Mutations in a minibinder against a Bacillales thioesterase domain-containing protein

Target sequence: MFIKQALDEFLGFEYTRLNETQVQLRLPVQDLFVNSAGVIHGGVISSLADVAMSNLIPATGNGIQQALTVDLNVSFLKAATGEYLIAHAKIEKQGRTLIHTECEIFNDKEELVAKSRAILFRKV

Starting minibinder, 75 residues: SREREFMAAMQELAEMAWNPDKYTLEEVRAKMREIEARYGPEFGLEFDEDDEKLYDPNAEPDEWANTVRVVFNAQ

Predicted structure:
């Protein structure tokens, strides 16, 4: 089950669970995401990374997330352009409470535009 | 606030994860015990050996899933 929240619906994420430890999100680029130079805002990219990694932990049946982000790091490697972005998130390792995650973000030409990592905590 | 203090403590623990050369496993365990004692019941959190292993340089890392290919043009 994927997280259901108003910001994510507004942004227009499209979700695929690849397996128990990997999730992929597709983000069609809207005009409002893009600055005057045609580059996708870093805040939008950061939101994509955060939501992709947060969805590694399945939501409840009502779409309520079950893990909270403690730390999020995003490295912007290349100016992000194109008609859509793909975020591929995976669990690097996890314990009872802490989850270490990674995410790579690609444009529609399969170029890596950002890398991210996060630490999440899950309630027990 | 209590929430701000809790999140700051959790962020310190995260900083330890990103700087493994600066902190010993004993220092990490002590931080986990401190967070659990101060905030555990209120924020619904407990740590165990599996959390500690995330910081152990001798623990085997989770397997890299390099056999899964991402399809970039999935429309």
């Amino acid at each position: 089950m994927f997280i259901k929240q108003a910001l994510d619906e507004f942004l227009g994420f499209e979700y695929t669970r690849l397996n128990e430890t990997q999730v992929q999100l597709r983000l069609p680029v809207q005009d409002l995401f893009v600055n005057s130079a045609g580059v996708i805002h870093g805040g939008v990219i950061s939101s994509l990374a955060d939501v992709a990694m947060s969805n590694l932990i399945p939501a409840t049946g009502n779409g309520i997330q079950q893990a909270l982000t403690v730390d999020l790091n995003v490295s912007f490697l290349k100016a992000a352009t194109g008609e859509y972005l793909i975020a591929h998130a995976k669990i690097e390792k996890q314990g009872r409470t802490l989850i270490h995650t990674e995410c790579e973000i690609f444009n529609d030409k399969e170029e890596l535009v950002a890398k991210s990592r996060a630490i999440l905590f899950r309630k027990v | 606030s209590r929430e701000r203090e809790f999140m700051a403590a959790m962020q310190e623990l995260a900083e330890m994860a990103w700087n493994p050369d600066k902190y010993t496993l004993e220092e990490v365990r002590a931080k986990m015990r401190e967070i659990e004692a101060r905030y555990g019941p209120e924020f619904g959190l407990e740590f165990d050996e599996d959390d500690e292993k995330l910081y152990d340089p001798n623990a085997e890392p989770d397997e890299w899933a390099n056999t899964v290919r991402v399809v970039f043009n999935a429309q």

The target is a thioesterase domain-containing protein from Bacillales. All structures and outcomes here are model predictions, not experimental results.

The site consists mostly of β-strands, spanning target residues L68–F76, K93–H100 and K115–F121, with a loop at G95–T97. In the starting design, binder helix 1 lies over target V70, D71, R117, I119 and F121. Binder helix 3 and the loop before it meet the target's K93–H100 stretch.

Mutant 1. Following A17→I and E63→H, predicted binding to the target is enhanced over the start. In helix 1, A17 only grazes target H100 and I119, whereas the larger isoleucine packs against I119. Loop position 63 has no stable contact in either form. The binder also shifts, so that its D62 forms a salt bridge with target R117 and its W64 meets target N73 and S75. Neither mutation can be credited alone, and both are carried forward as the current lead.

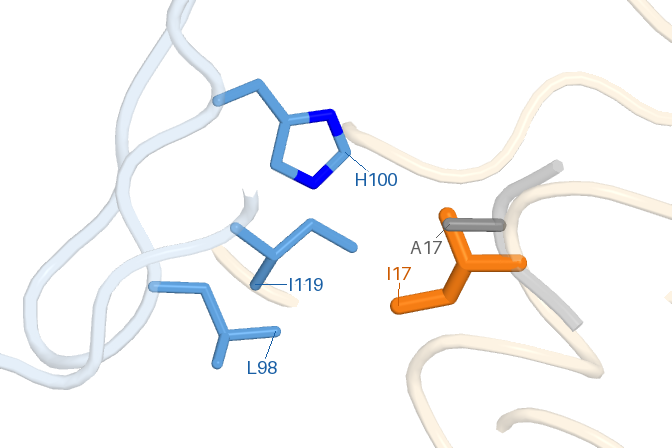
A17→I, with the old side chain in gray, the new one in orange, and target L98, H100 and I119 in blue. Only one of the repeated predictions is pictured each time, with dashes for its possible hydrogen bonds; the text goes by what most predictions agree on, which may be fewer bonds.

Mutant 2. The predicted affinity of the T67→S, A74→S variant comes out far ahead of the current lead. Both positions lie in the binder's C-terminal loop. T67 has no lasting contact, but S67 hydrogen-bonds to target N73 and rests against target S75, perhaps because serine fits the strand more easily without threonine's methyl group. Position 74 stays off the target. Both mutations are kept.

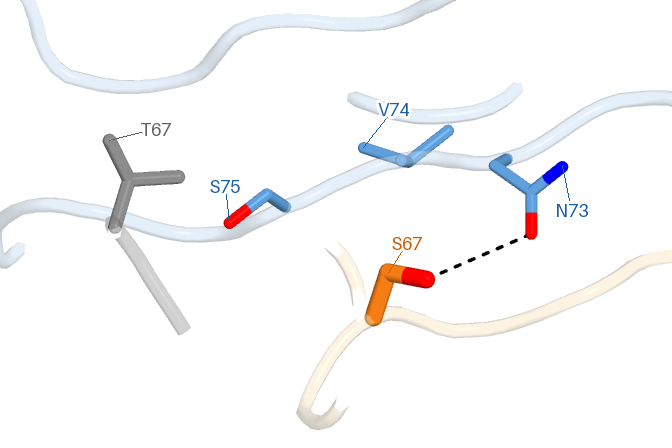
T67→S beside target N73, V74 and S75, with the old binder overlaid on the new pose.

Mutant 3. With L45→M and D62→S, computed affinity decreases sharply relative to the current lead. Methionine keeps the leucine's packing against target F121. Serine, short and neutral, cannot keep the aspartate's salt bridge to target R117. That lost charge pair is a plausible cause, although the two loop mutations are not tested separately. Neither is kept.

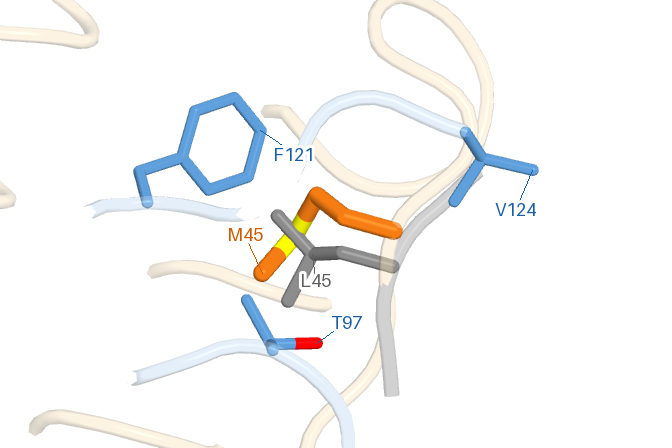
L45→M with target T97, F121 and V124.

Mutant 4. Following F6→D, predicted binding is greatly reduced. In the current lead, F6 of helix 1 sets its ring against target F121. The mutant has no reliable pose, so its contacts cannot be read. A small, charged side chain is probably a poor partner for this aromatic surface. F6 stays.

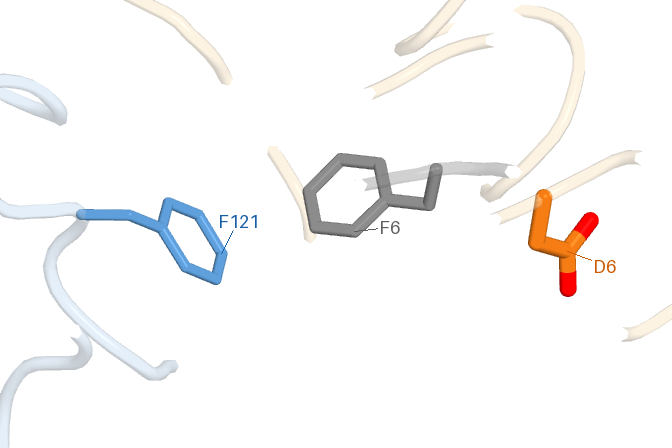
F6→D near target F121, with the variant overlaid on the earlier pose.

Mutant 5. Set against the current lead, the F43→W, F72→K variant comes out behind in modelled affinity. F43 in helix 2 only brushes target V124, and tryptophan finds no stable partner. Loop residue F72 packs against target D50, T69 and L72, all of which lysine gives up. The binder shifts, and its M7 and Q11 leave target V70. Losing the ring at 72 may matter, but either mutation could contribute, and both are dropped.

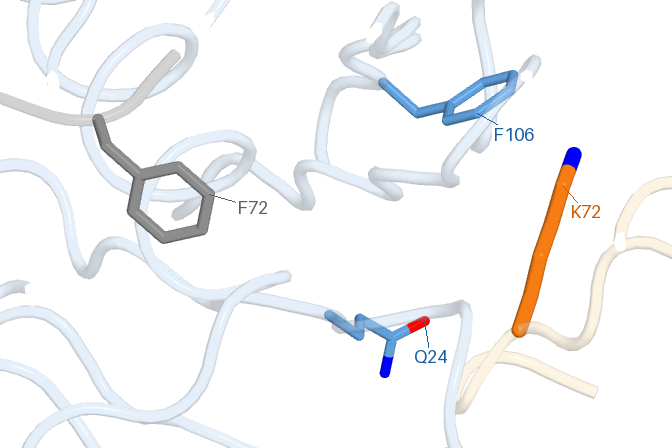
F72→K with target Q24 and F106, the old binder overlaid on the new pose.

Mutant 6. Following V68→Q, expected affinity decreases steeply from that of the current lead. Loop residue V68 pairs its backbone with that of target V74 and lays its side chain on target F76. Glutamine does neither, and the pose moves. Valine is hydrophobic and favors an extended backbone, which likely suits pairing with a strand. It is retained.

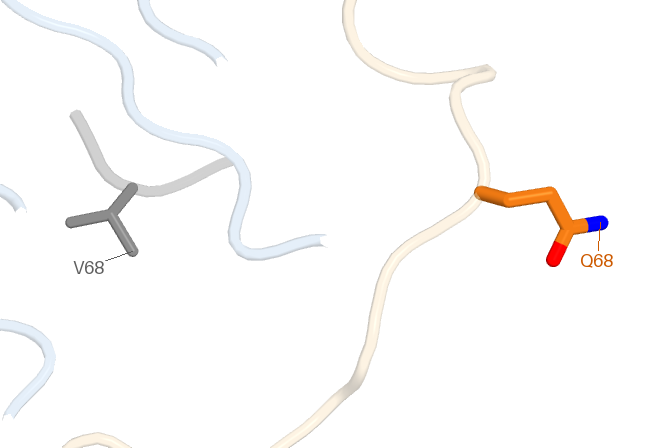
V68→Q, with the old binder overlaid on the new pose and no target residue near enough to draw.

Mutant 7. Following L45→A, predicted binding is enhanced. The loop leucine packs against target F121, which alanine hardly reaches. Elsewhere, however, binder A14 gains contact with target I119, and binder D50 with target G95. The smaller side chain may let the other contact regions settle more closely. This mutant becomes the current lead.

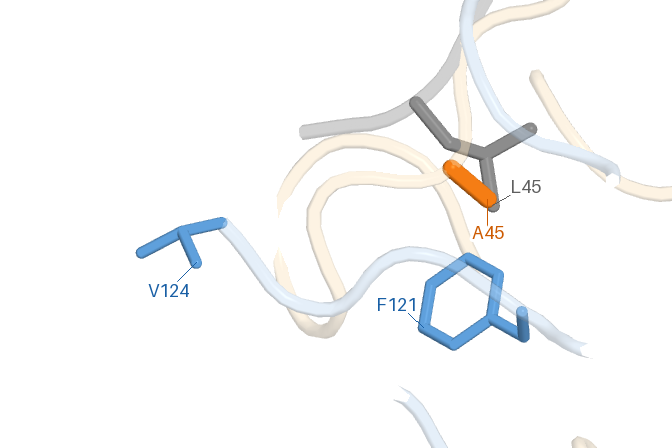
L45→A with target F121 and V124.

Mutant 8. The computed affinity of the F47→Y, W64→H variant comes out far behind the current lead. F47 sits against target T97 and L98, while W64 spans target N73–S75 and K115–R117. No dependable pose emerges once these loop residues change. Histidine may be too small to cover both strands, and tyrosine's hydroxyl may be hard to accommodate, but the effects cannot be separated. Both are discarded.

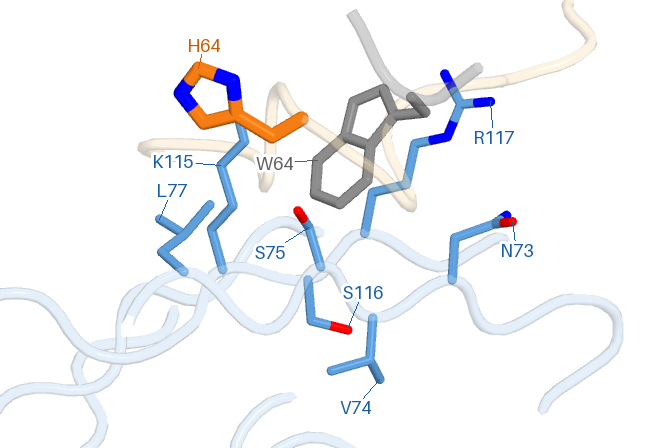
W64→H among target N73–S75, L77 and K115–R117, with the variant overlaid on the earlier pose.

Mutant 9. With D48→E and W64→F, predicted affinity decreases greatly. Loop residue D48 packs against target R96, and the longer glutamate adds a salt bridge to it. Phenylalanine, however, trades the tryptophan's broad coverage for a glancing contact with target R117, and helix 1 loses contacts with target V70 and I119. The new charge pair seems unable to make up for the missing indole. The current lead stands.

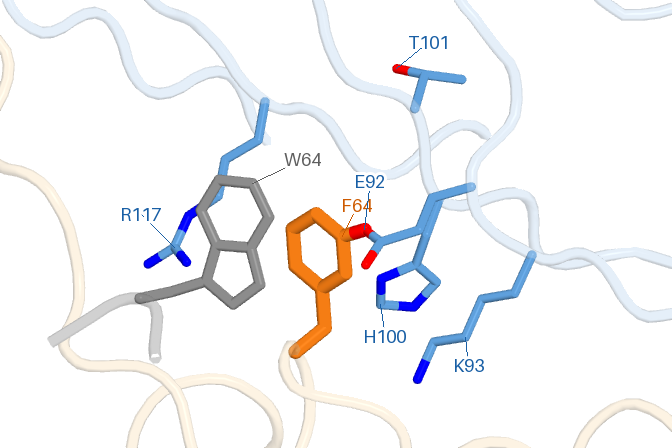
W64→F with target E92, K93, H100, T101 and R117, the old binder overlaid on the new pose.

Mutant 10. Following M10→I and L54→Y, modelled binding is much reduced. M10 in helix 1 lies against target V70 and F121, and L54 in helix 3 nestles among target K93, Q94 and L98–H100. The mutant cannot be placed with confidence. A β-branched isoleucine or a bulky tyrosine could each disturb this packing, and neither is kept.

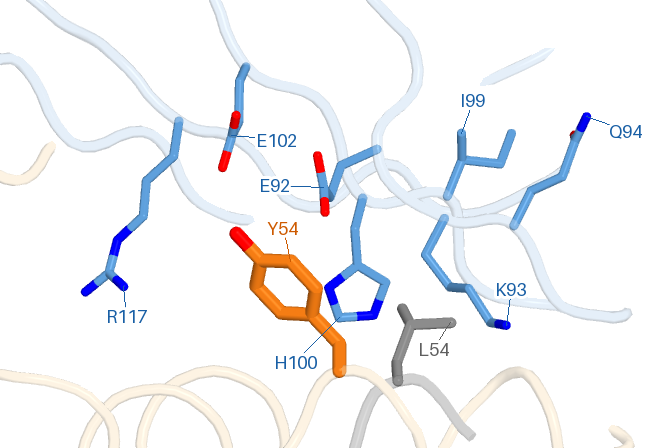
L54→Y with target residues including K93, Q94, I99 and H100.

Mutant 11. The S67→P, F72→L variant comes out far behind the current lead in expected affinity. Proline loses the serine's contact with target S75. F72 by now only skims target D50, and leucine makes no stable contact. Binder V68 also parts from target V74 and F76, and binder D62 from target R117. Proline's constrained backbone may distort the loop, though its effect is not isolated. Both are dropped.

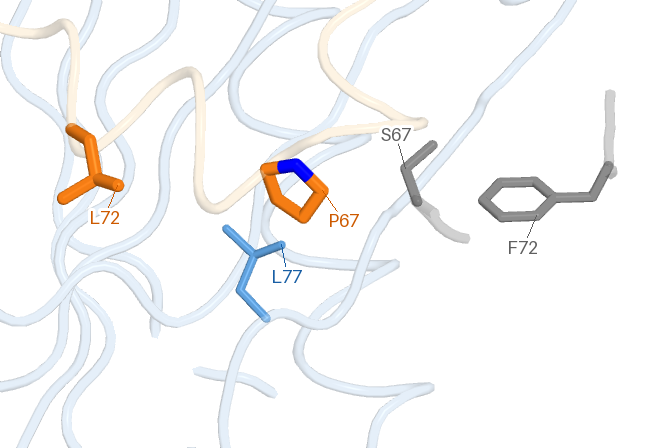
S67→P and F72→L with target L77, the old binder overlaid on the new pose.

Mutant 12. Following E46→Q, predicted affinity decreases sharply, with the current lead as reference. This loop position keeps its backbone hydrogen bond to target T97, but its packing and salt bridge with target R96 give way to a hydrogen bond. Farther off, binder A14 leaves target I119, and W64 leaves target N73 and V74. The modest local change does not by itself explain so large a drop. E46 stays.

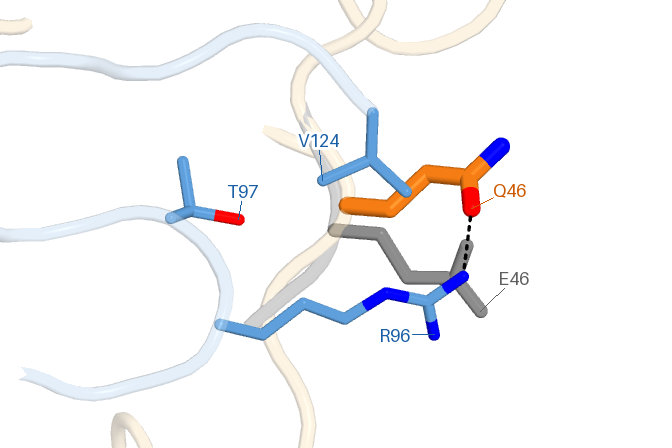
E46→Q with target R96, T97 and V124.

Mutant 13. Following S74→A, computed binding is essentially unaltered. Neither residue holds a contact with the target from this loop position. Because this reverses one mutation of mutant 2 at no clear cost, T67→S is the likely source of that earlier gain. The current lead keeps S74.

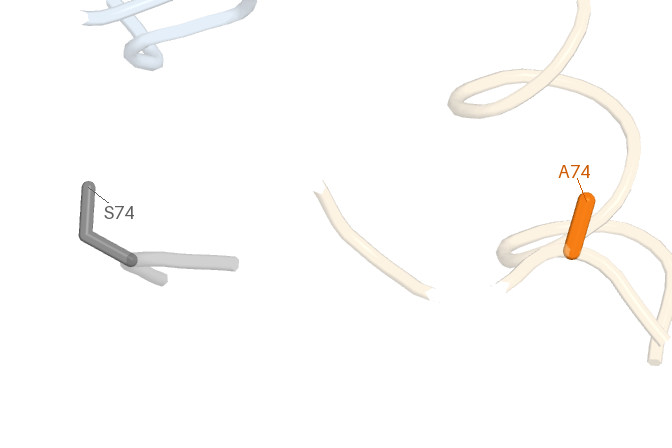
S74→A, with the old binder overlaid on the new pose and no target residue near enough to draw.

Mutant 14. The predicted affinity of the W18→I, Q75→T variant comes out far behind the current lead. W18 in helix 1 hydrogen-bonds to target D71 and packs against target H100, R117 and I119. Isoleucine lacks both the broad ring and its NH donor, and scarcely reaches target D71 and I119. Terminal position 75 has no stable contact either way, which makes W18→I the likelier cause. Neither is kept.

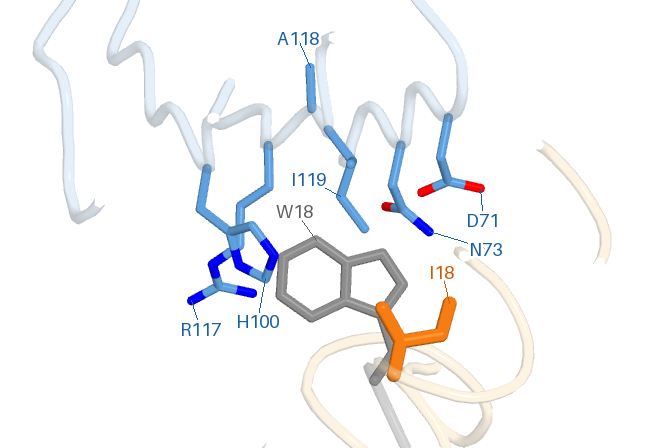
W18→I with target D71, N73, H100 and R117–I119.

Mutant 15. With D48→L and R69→L, modelled affinity decreases greatly. Loop position 48 moves from target R96 to target L98. In the C-terminal loop, R69 forms a salt bridge with target D71 and leans on target N73, and leucine does neither. The pose shifts, costing helix 1 contacts with target V70 and I119. The charged residues may help align the binder, and both are retained.

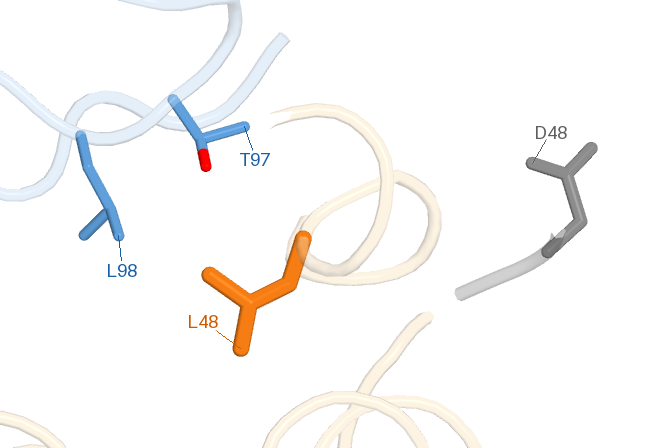
D48→L with target T97 and L98, the old binder overlaid on the new pose.

Mutant 16. Following A14→R and W18→Q, predicted binding is strongly reduced. A14 and W18 sit a turn apart on helix 1, both against target D71 and I119. The mutant yields no trustworthy pose. Arginine may crowd a space suited to alanine despite the nearby acid, while glutamine offers much less packing surface than tryptophan. The current lead is unchanged.

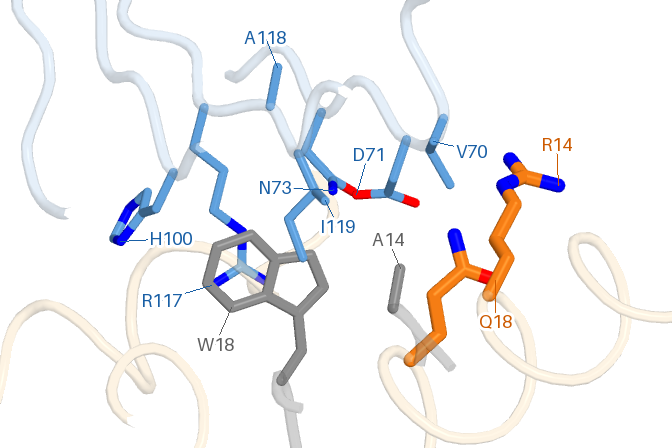
A14→R and W18→Q near target D71, H100, R117 and I119, with the variant overlaid on the earlier pose.

Mutant 17. Set against the current lead, the A14→Y, W18→D variant comes out far behind in computed affinity. Its pose is too uncertain to show what replaces the contacts with target D71 and I119. Tyrosine may be too large for position 14, and aspartate at 18 would put a negative charge near target D71 in place of a hydrogen-bond donor. Both are discarded.

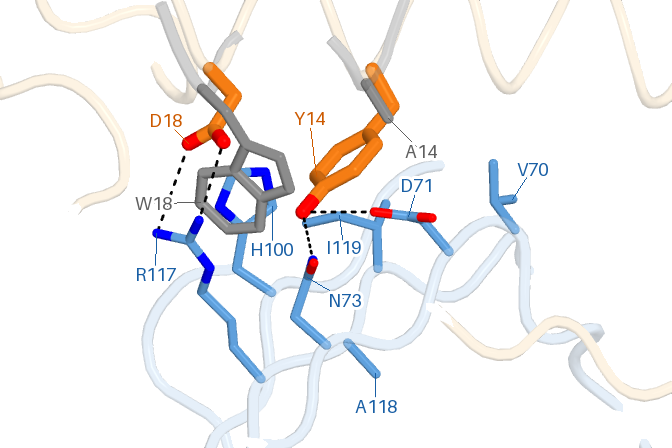
A14→Y and W18→D near target V70, D71, H100, R117 and I119.

Mutant 18. Following E46→T, predicted affinity is roughly maintained. Like glutamine, threonine replaces the salt bridge to target R96 with a hydrogen bond and preserves the backbone bond to target T97. The negative charge therefore appears dispensable, and the local contacts do not explain why glutamine fares so differently. The current lead keeps E46.

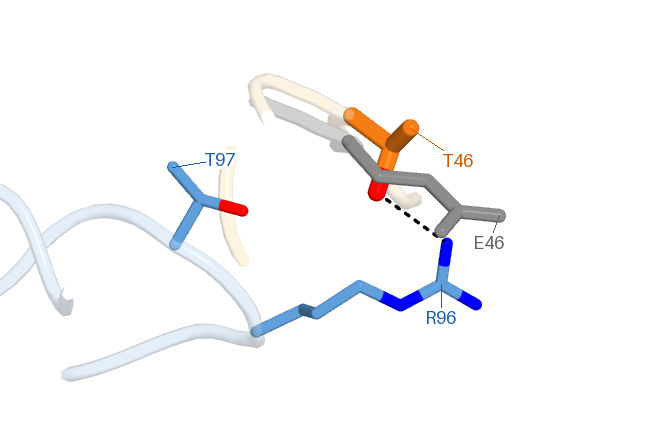
E46→T with target R96 and T97.

Mutant 19. Following E46→A and L54→G, expected binding is greatly reduced. Alanine retains the backbone bond to target T97 but no longer engages target R96. Glycine reduces the leucine's extensive packing to faint contact with target K93 and H100, and may also loosen helix 3. Either loss could contribute, and neither mutation is kept.

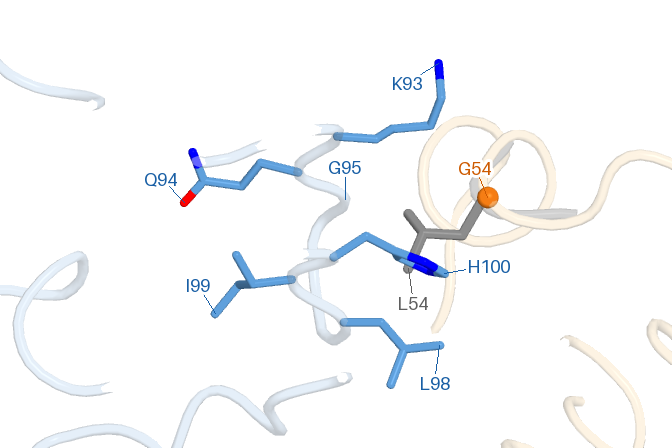
L54→G with target K93–G95 and L98–H100.

The best design in the series is mutant 7, which carries A17→I, L45→A, E63→H, T67→S and A74→S. It is predicted to bind far better than the start, and its interface is modelled with confidence.

Final sequence: SREREFMAAMQELAEMIWNPDKYTLEEVRAKMREIEARYGPEFGAEFDEDDEKLYDPNAEPDHWANSVRVVFNSQ

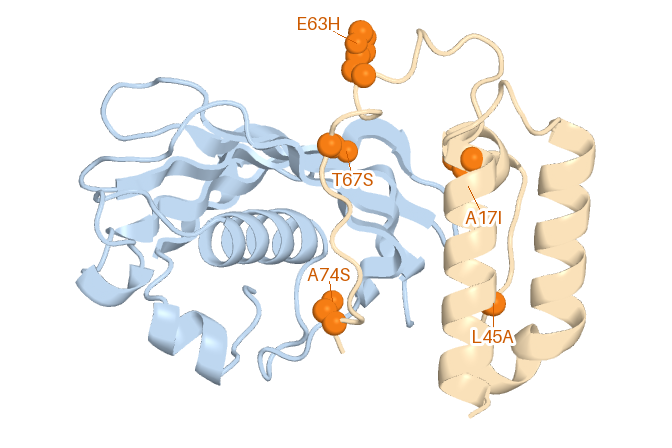
The final complex, with the target in pale blue, the binder in pale orange, and side chains that differ from the start as orange spheres.

The predictions favor a binder that lays a hydrophobic helix face over target V70, I119 and F121. That face has an aromatic F6, a flexible M10, a small A14 and an aliphatic I17, with W18 supplying both a broad ring and a hydrogen bond to target D71. Around target K93–H100, the favored design packs F47 and L54 against the surface, while D51 hydrogen-bonds to the backbone of target R96–L98. Alanine is preferred to leucine at binder position 45, and either glutamate or threonine serves at 46.

Along target L72–F76, the predictions favor a loop that pairs with the strand through the backbones of binder V68 and V70. It carries a large aromatic W64 and a small polar S67, with D62 and R69 opposite the charges of target R117 and D71.

Single mutations argue against aspartate at binder position 6 and glutamine at 46 or 68. Paired mutations suggest, less directly, avoiding smaller replacements for either W18 or W64, bulk at 14, a large change of size at 54, proline at 67, and loss of charge at 62 or 69.